# Changing a nanobody against RraB

Target, the ribonuclease E inhibitor RraB: MSGLNQETGPMNQDFPNDETGELLRLMREQGDDLSAARDIDFFLIFDLQDQAKAFAAQASLGPEFRVEVSRYEKTDKWQACLTVHMAPVYAELVMLEKQVGRLGRGFGGESDGWGCAAAE

Starting nanobody: QVQLVESGGGLVQAGGSLRLSCAASGFTLRIYYMYWYRQAPGKEREWVAAINWDGGSTRYADSVKGRFTISRDNAKNTVYLQMNSLKPEDTAVYYCNVIFVTDTGWWGNYWGQGTQVTVSA

The two are predicted to dock like this:
Amino acid sequence: MSGLNQETGPMNQDFPNDETGELLRLMREQGDDLSAARDIDFFLIFDLQDQAKAFAAQASLGPEFRVEVSRYEKTDKWQACLTVHMAPVYAELVMLEKQVGRLGRGFGGESDGWGCAAAE
Amino acid sequence: QVQLVESGGGLVQAGGSLRLSCAASGFTLRIYYMYWYRQAPGKEREWVAAINWDGGSTRYADSVKGRFTISRDNAKNTVYLQMNSLKPEDTAVYYCNVIFVTDTGWWGNYWGQGTQVTVSA
Repeated sequence: MSGLNQETGPMNQDFPNDETGELLRLMREQGDDLSAARDIDFFLIFDLQDQAKAFAAQASLGPEFRVEVSRYEKTDKWQACLTVHMAPVYAELVMLEKQVGRLGRGFGGESDGWGCAAAE
Repeated sequence: QVQLVESGGGLVQAGGSLRLSCAASGFTLRIYYMYWYRQAPGKEREWVAAINWDGGSTRYADSVKGRFTISRDNAKNTVYLQMNSLKPEDTAVYYCNVIFVTDTGWWGNYWGQGTQVTVSA
């Protein structure tokens, strides 16, 4: 059960009550086939370019990961976008976000969210 | 790029009030939901409040019901959290999170950087 839906009663009906579960629930309600693999982007934000580049170099050792570094237009911050081709399965998304987040924090960064296109 | 900036945190005595803001900028997208979460030192992040796109539905964690009010100003793409009757247990970094979709059908969520709220006894 999500925090948004706890008003009327319980049940983790398909997804837990967190930001990942809320996003997956909404995508499914809009007709997305959540069993289909697609590119999923995980975002990390860093204060320094060198931190983002070091993260990207380390993360790219995983052959399933594509990592690009870019600058935010209106800040002195740097984004790393780590892309994985996978189905958006709740448990796998949460595990991967935690793993990538831990790696990012090792280089001084923080997780900044995730997203993907609809299947098809 | 989507940017979320929280502000309005600070130090306040128990029983006091603060108003947090979360401003979303830099995008041409439809925001579906906005949320406040908080994380105290050594604890897991917990959900606090949610508001849907049209502002007609709000939700609150039991620990804050009756004390906190979430609201939004769609013209400014900003969500507010009015926090009254603050307790030391409310001490945390407060984060906003948005769920959105772009006009090209890309779904995502982003976090802000957080704003510190400290409630002294």

Numbering is sequential along each chain, without antibody conventions. All structures and outcomes here are model predictions, not experimental results.

The site spans a helical face of the target (E19, E22, L23, L26, M27, Q30) and neighboring strands (D41, F43, D112 to A117). The binder's CDR3 runs alongside the latter stretch, while CDR1 meets the helical face. Each variant is compared with the reference, the best design so far.

## Y35R, T58I and G108R

All told, this variant is predicted to bind far more weakly. Originally, binder Y35 hydrogen-bonds to target E22, T58 has no steady contact, and G108 grazes target L23, W114 and G115. The variant has no reliable pose, and the changes cannot be judged separately.

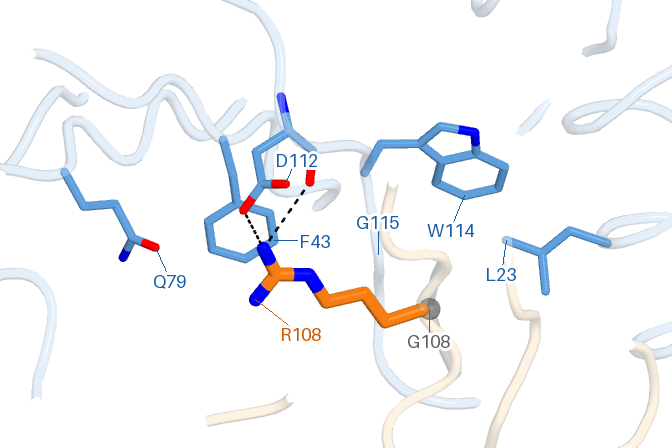
G108R near target L23, F43 and W114, with the old side chain gray, the new one orange and target residues blue. In every panel, a dashed line is a polar contact in that particular model; the text counts only contacts that most of the models share.

## W106S

Under W106S, predicted affinity drops sharply. Binder W106, in CDR3, covers target D41, F43 and G115 to A117. With serine, no convincing complex forms, suggesting that this patch needs a broad nonpolar side chain.

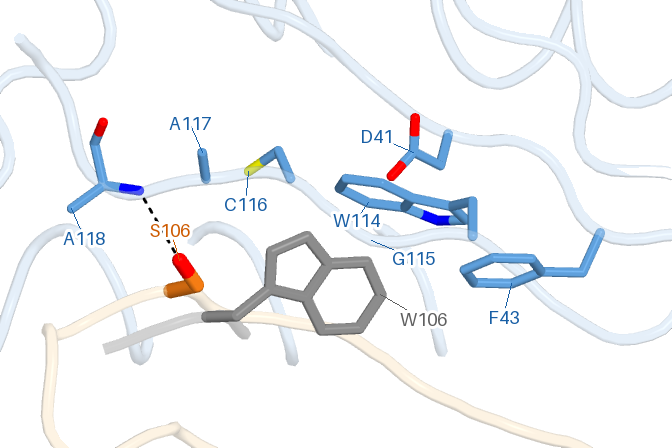
W106S beside target D41, F43 and G115 to A117.

## Y33R

Versus the reference, Y33R is expected to bind worse. Binder Y33, in CDR1, packs against target L4 and L26. In a shifted pose, arginine pairs with target D41 and hydrogen-bonds to T83, but approaches the like-charged R66. Contacts with target E19, E22 and E73 disappear, apparently outweighing the new salt bridge.

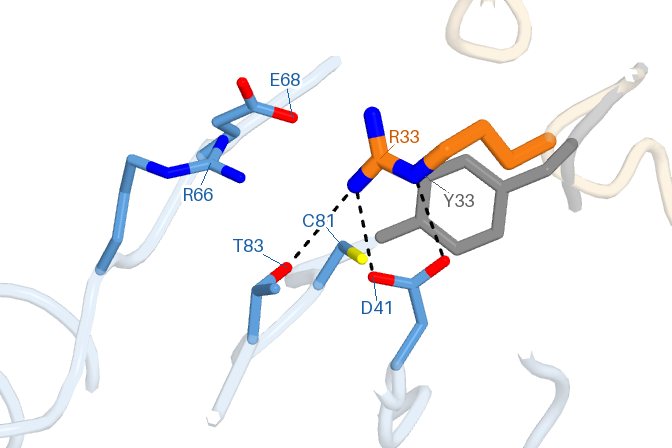
Y33R with target D41, R66 and T83, the old binder overlaid on the new pose.

## A50M

When introduced into CDR2, A50M impairs predicted binding. Neither side chain touches the target steadily. Binder Q1 loses its hydrogen bond to target E73's backbone, but the contacts offer no clear explanation.

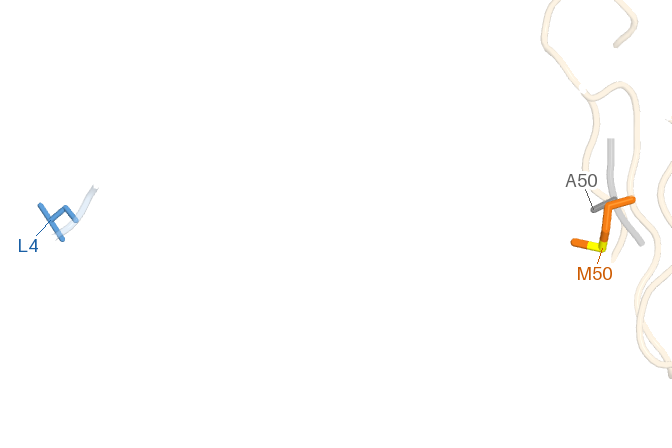
A50M and target L4.

## Y35N and G105P

The model suggests that this pair leaves affinity about where it was. Binder N35 gives up tyrosine's hydrogen bond and packing with target E22, while P105, like glycine, only brushes target A117 and A118. Binder Q1 again loses its E73 bond. Neither hydrogen bond appears essential.

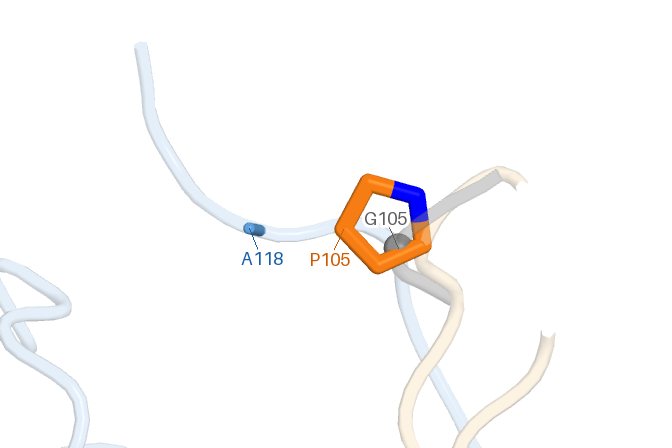
G105P and target A118.

## Y110I

All told, the Y110I variant is predicted to bind about as well. Both side chains at this CDR3 position pack on target F43, so a nonpolar group seems sufficient without a ring. Binder Q1's bond to target E73 also lapses here.

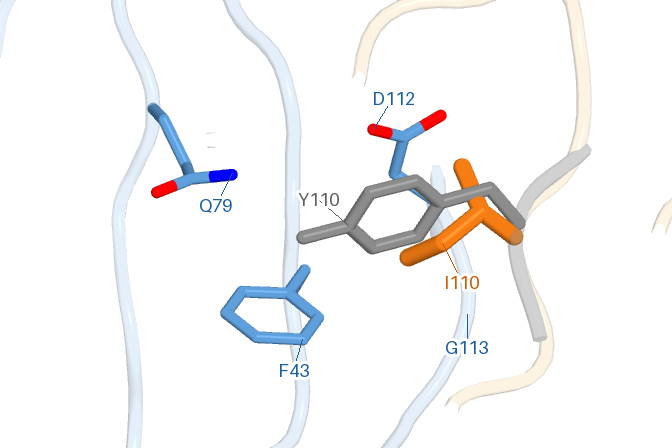
Y110I with target F43, Q79 and D112.

## I99P and N109D

Under these CDR3 changes, computed affinity falls steeply. Binder I99 ordinarily rests on target E22 and L23, and N109 bonds to target W114's backbone. No dependable pose remains. Proline may distort the loop, or aspartate may be repelled by this acidic site. The starting design remains the reference.

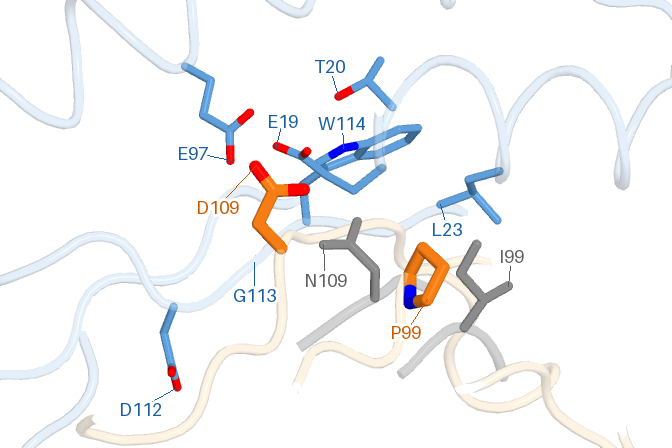
N109D and I99P overlaid on the earlier pose, near target E19, L23 and W114.

## N109L

Versus the reference, N109L is predicted to bind better. Leucine sacrifices asparagine's additional hydrogen bond to target W114, but keeps the backbone pairing and packs against target E19, L23 and W114. Filling this largely nonpolar space probably explains the gain. Binder Q113 also gains packing on target I45, while Y35 loses packing on target E22. N109L is carried forward.

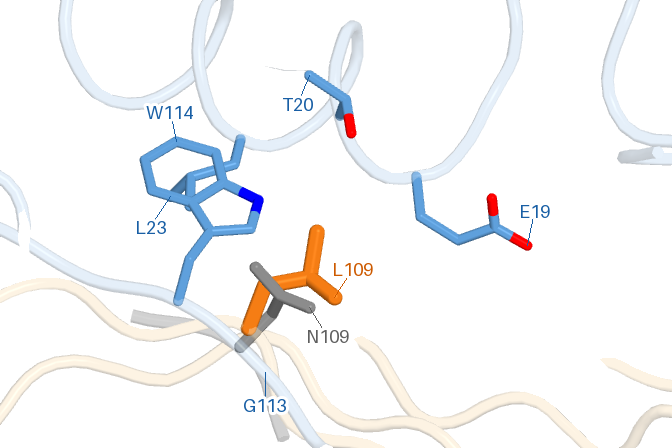
N109L among target E19, L23 and W114.

## R59K and L109F

When introduced together, these changes greatly impair predicted binding. In CDR2, binder R59 packs on target L4, whereas lysine only skims target E7. Binder F109 retains leucine's contacts and adds target G113. Other contacts appear, though binder Y37 loses its bond to target E19. The ring may be too bulky, but the contacts do not explain so large a decline.

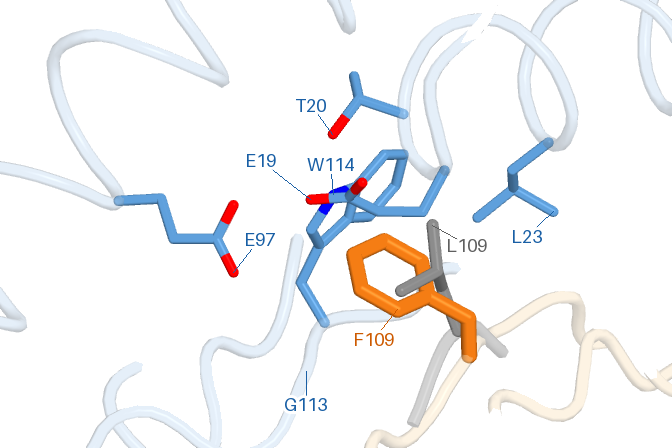
L109F among target E19, L23, G113 and W114.

## Y35R, N97Q and G108R

The model suggests that this combination leaves affinity far lower. Binder Y35, N97 and G108 barely reach the target in the reference. R35 now forms a salt bridge with target E22, R108 packs on target F43, and Q97 remains marginal. Binder Q1 and Q113 lose contacts with target S70 and I45. Both variants combining these arginines fare badly, without showing which change is responsible.

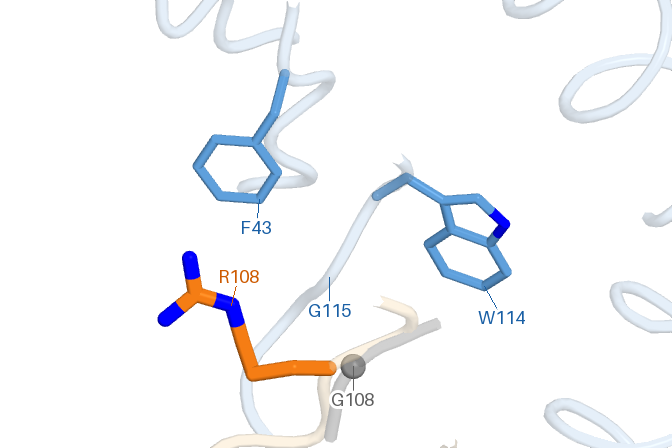
G108R beside target F43, W114 and G115.

## R59S

All told, the R59S variant is expected to bind much like the reference. Serine abandons arginine's packing on target L4, so that contact seems dispensable. This points toward L109F as the likelier cause of the earlier decline with R59K.

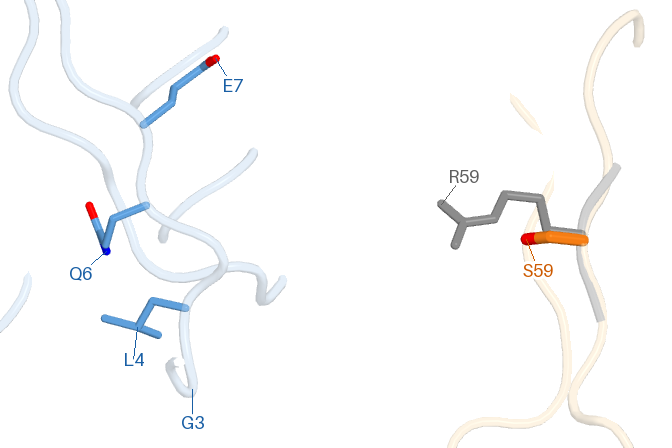
R59S near target L4 and E7.

## Y32R and Y110D

Under this pair, predicted affinity plunges. Binder Y32 and Y110 normally cover target L26 and F43, respectively, and the variant has no credible pose. Both changes put charge against nonpolar surface, so either could be responsible. The reference still carries only N109L.

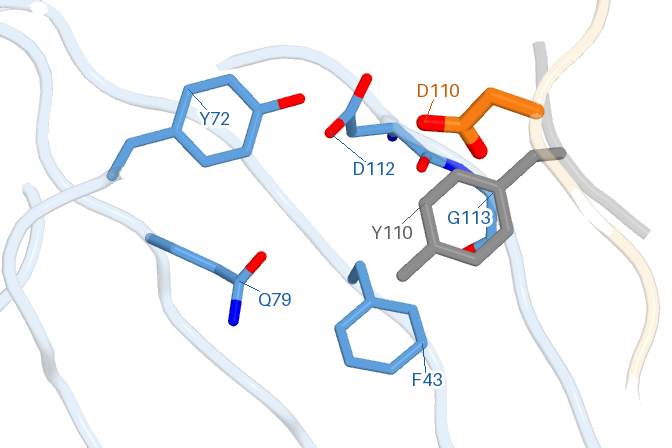
Y110D near target F43 and D112.

## L29G, Y32I and W107Y

Versus the reference, this variant is predicted to bind better. Binder position 29 stays out of steady contact, and I32 takes over packing on target L26. Y107 preserves tryptophan's contacts with target L23, L26, M27 and Q30, plus the backbone bond to C116. Binder Y37 loses its bond to target E19, and L109 its packing on target W114. The contacts do not account for the gain, and all three changes are carried forward together.

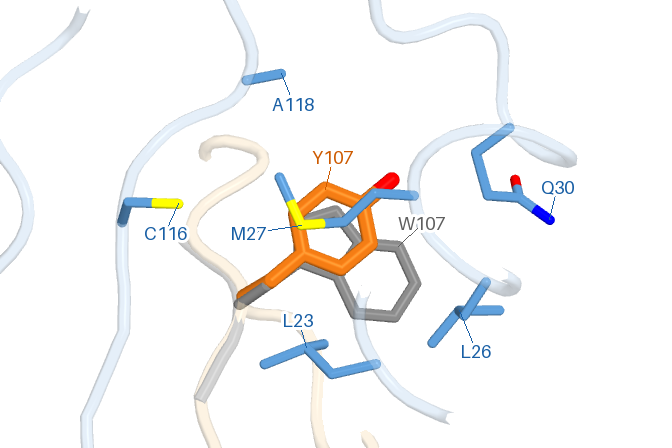
W107Y against target L23, L26, M27 and Q30.

## F100T and W106F

When introduced into CDR3, these changes improve predicted binding. Binder position 100 has no steady contact either way. F106 keeps target F43, G115 and C116 covered, releasing A117, and binder Y37 regains a bond to target E19's backbone. Unlike serine, phenylalanine preserves a nonpolar ring, though neither change can be credited alone. Both join the reference.

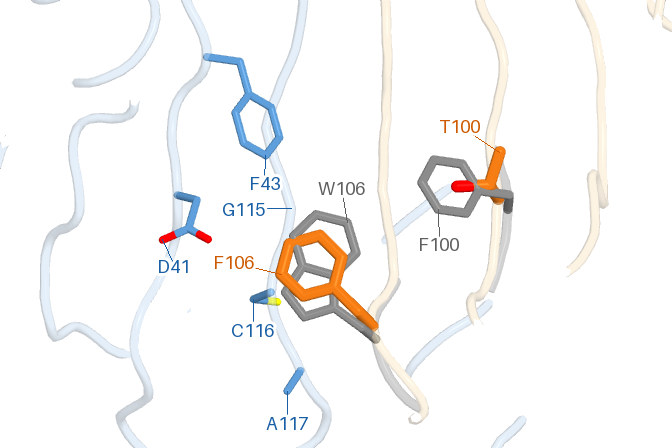
W106F and F100T with target F43, G115, C116 and A117.

## Y107L and L109P

The model suggests that this pair leaves affinity much lower. Binder Y107 and L109 both pack on target L23 and form backbone bonds to target C116 and W114, respectively. The variant yields no trustworthy pose. Proline lacks a backbone NH and may break the pairing, while leucine may cover the helix less fully.

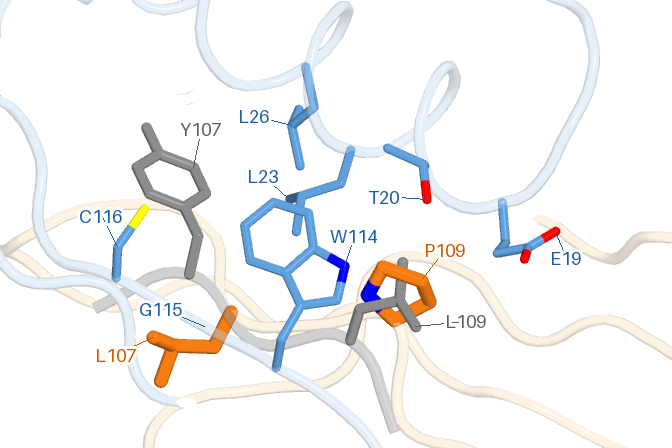
Y107L and L109P overlaid on the earlier pose, beside target L23, W114 and C116.

## Y35L and Y110N

All told, this variant is predicted to bind far more weakly. The replaced tyrosines contact target E22 and F43, respectively, and no well-defined pose survives. Since binder position 35 tolerated asparagine earlier, losing nonpolar cover on target F43 is the likelier cause, though it is not isolated.

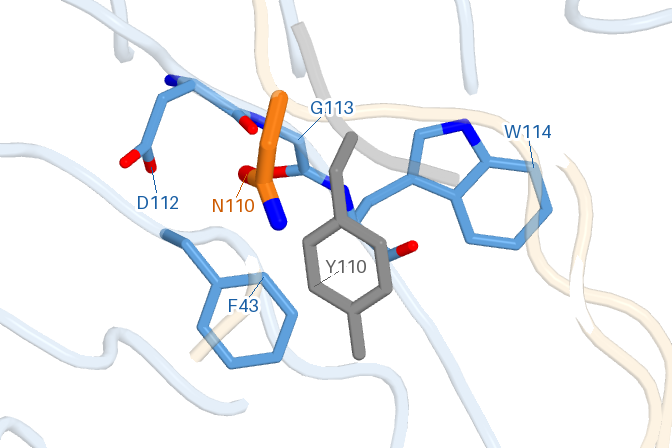
Y110N overlaid on the earlier pose, near target F43 and D112.

## Y35W

Under Y35W, computed affinity holds roughly steady. Tryptophan packs on target E22 without tyrosine's hydrogen bond. Binder Q3 gains packing on target Y72, while binder Y37 and R45 lose their bonds to target E19. The reference keeps Y35.

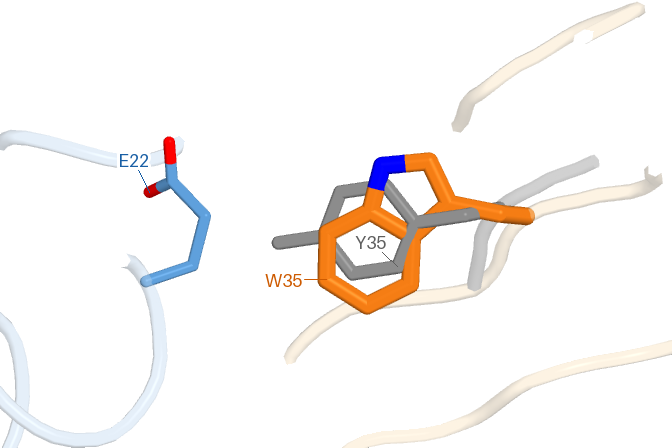
Y35W against target E22.

## The final design

The best design overall: QVQLVESGGGLVQAGGSLRLSCAASGFTGRIIYMYWYRQAPGKEREWVAAINWDGGSTRYADSVKGRFTISRDNAKNTVYLQMNSLKPEDTAVYYCNVITVTDTGFYGLYWGQGTQVTVSA

It carries L29G, Y32I, F100T, W106F, W107Y and N109L. Its modelled interface is confident, and it is predicted to bind far better than the start.

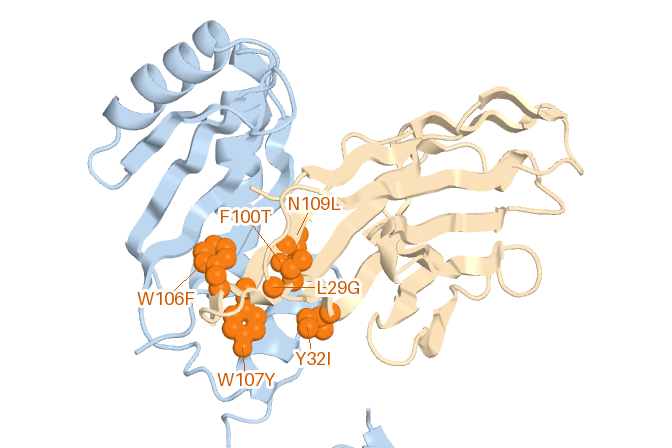
The final complex, with the target pale blue, the binder pale orange and changed side chains as orange spheres.

## What this target wants

The predictions favor a CDR3 that pairs with the target strand, through backbone bonds from binder 107, 109 and 111 to target C116, W114 and D112, and covers the surrounding nonpolar surface. They favor an aromatic ring at binder 106 over target F43, another at 107 against the helix, and leucine at 109 beside target L23. Tyrosine or isoleucine suits binder 110 on target F43 and binder 32 on target L26, with Y33 and I99 completing the helix contact. Binder 35 and 59 appear more permissive.

The predictions disfavor serine at binder 106, arginine at 33 and methionine at 50. Less certainly, because these changes came in combinations, they argue against proline at 99 or 109, aspartate or phenylalanine at 109, strongly polar side chains at 110, and arginines at both 35 and 108. Although the site is acidic, the new salt bridges seen here bring no predicted benefit.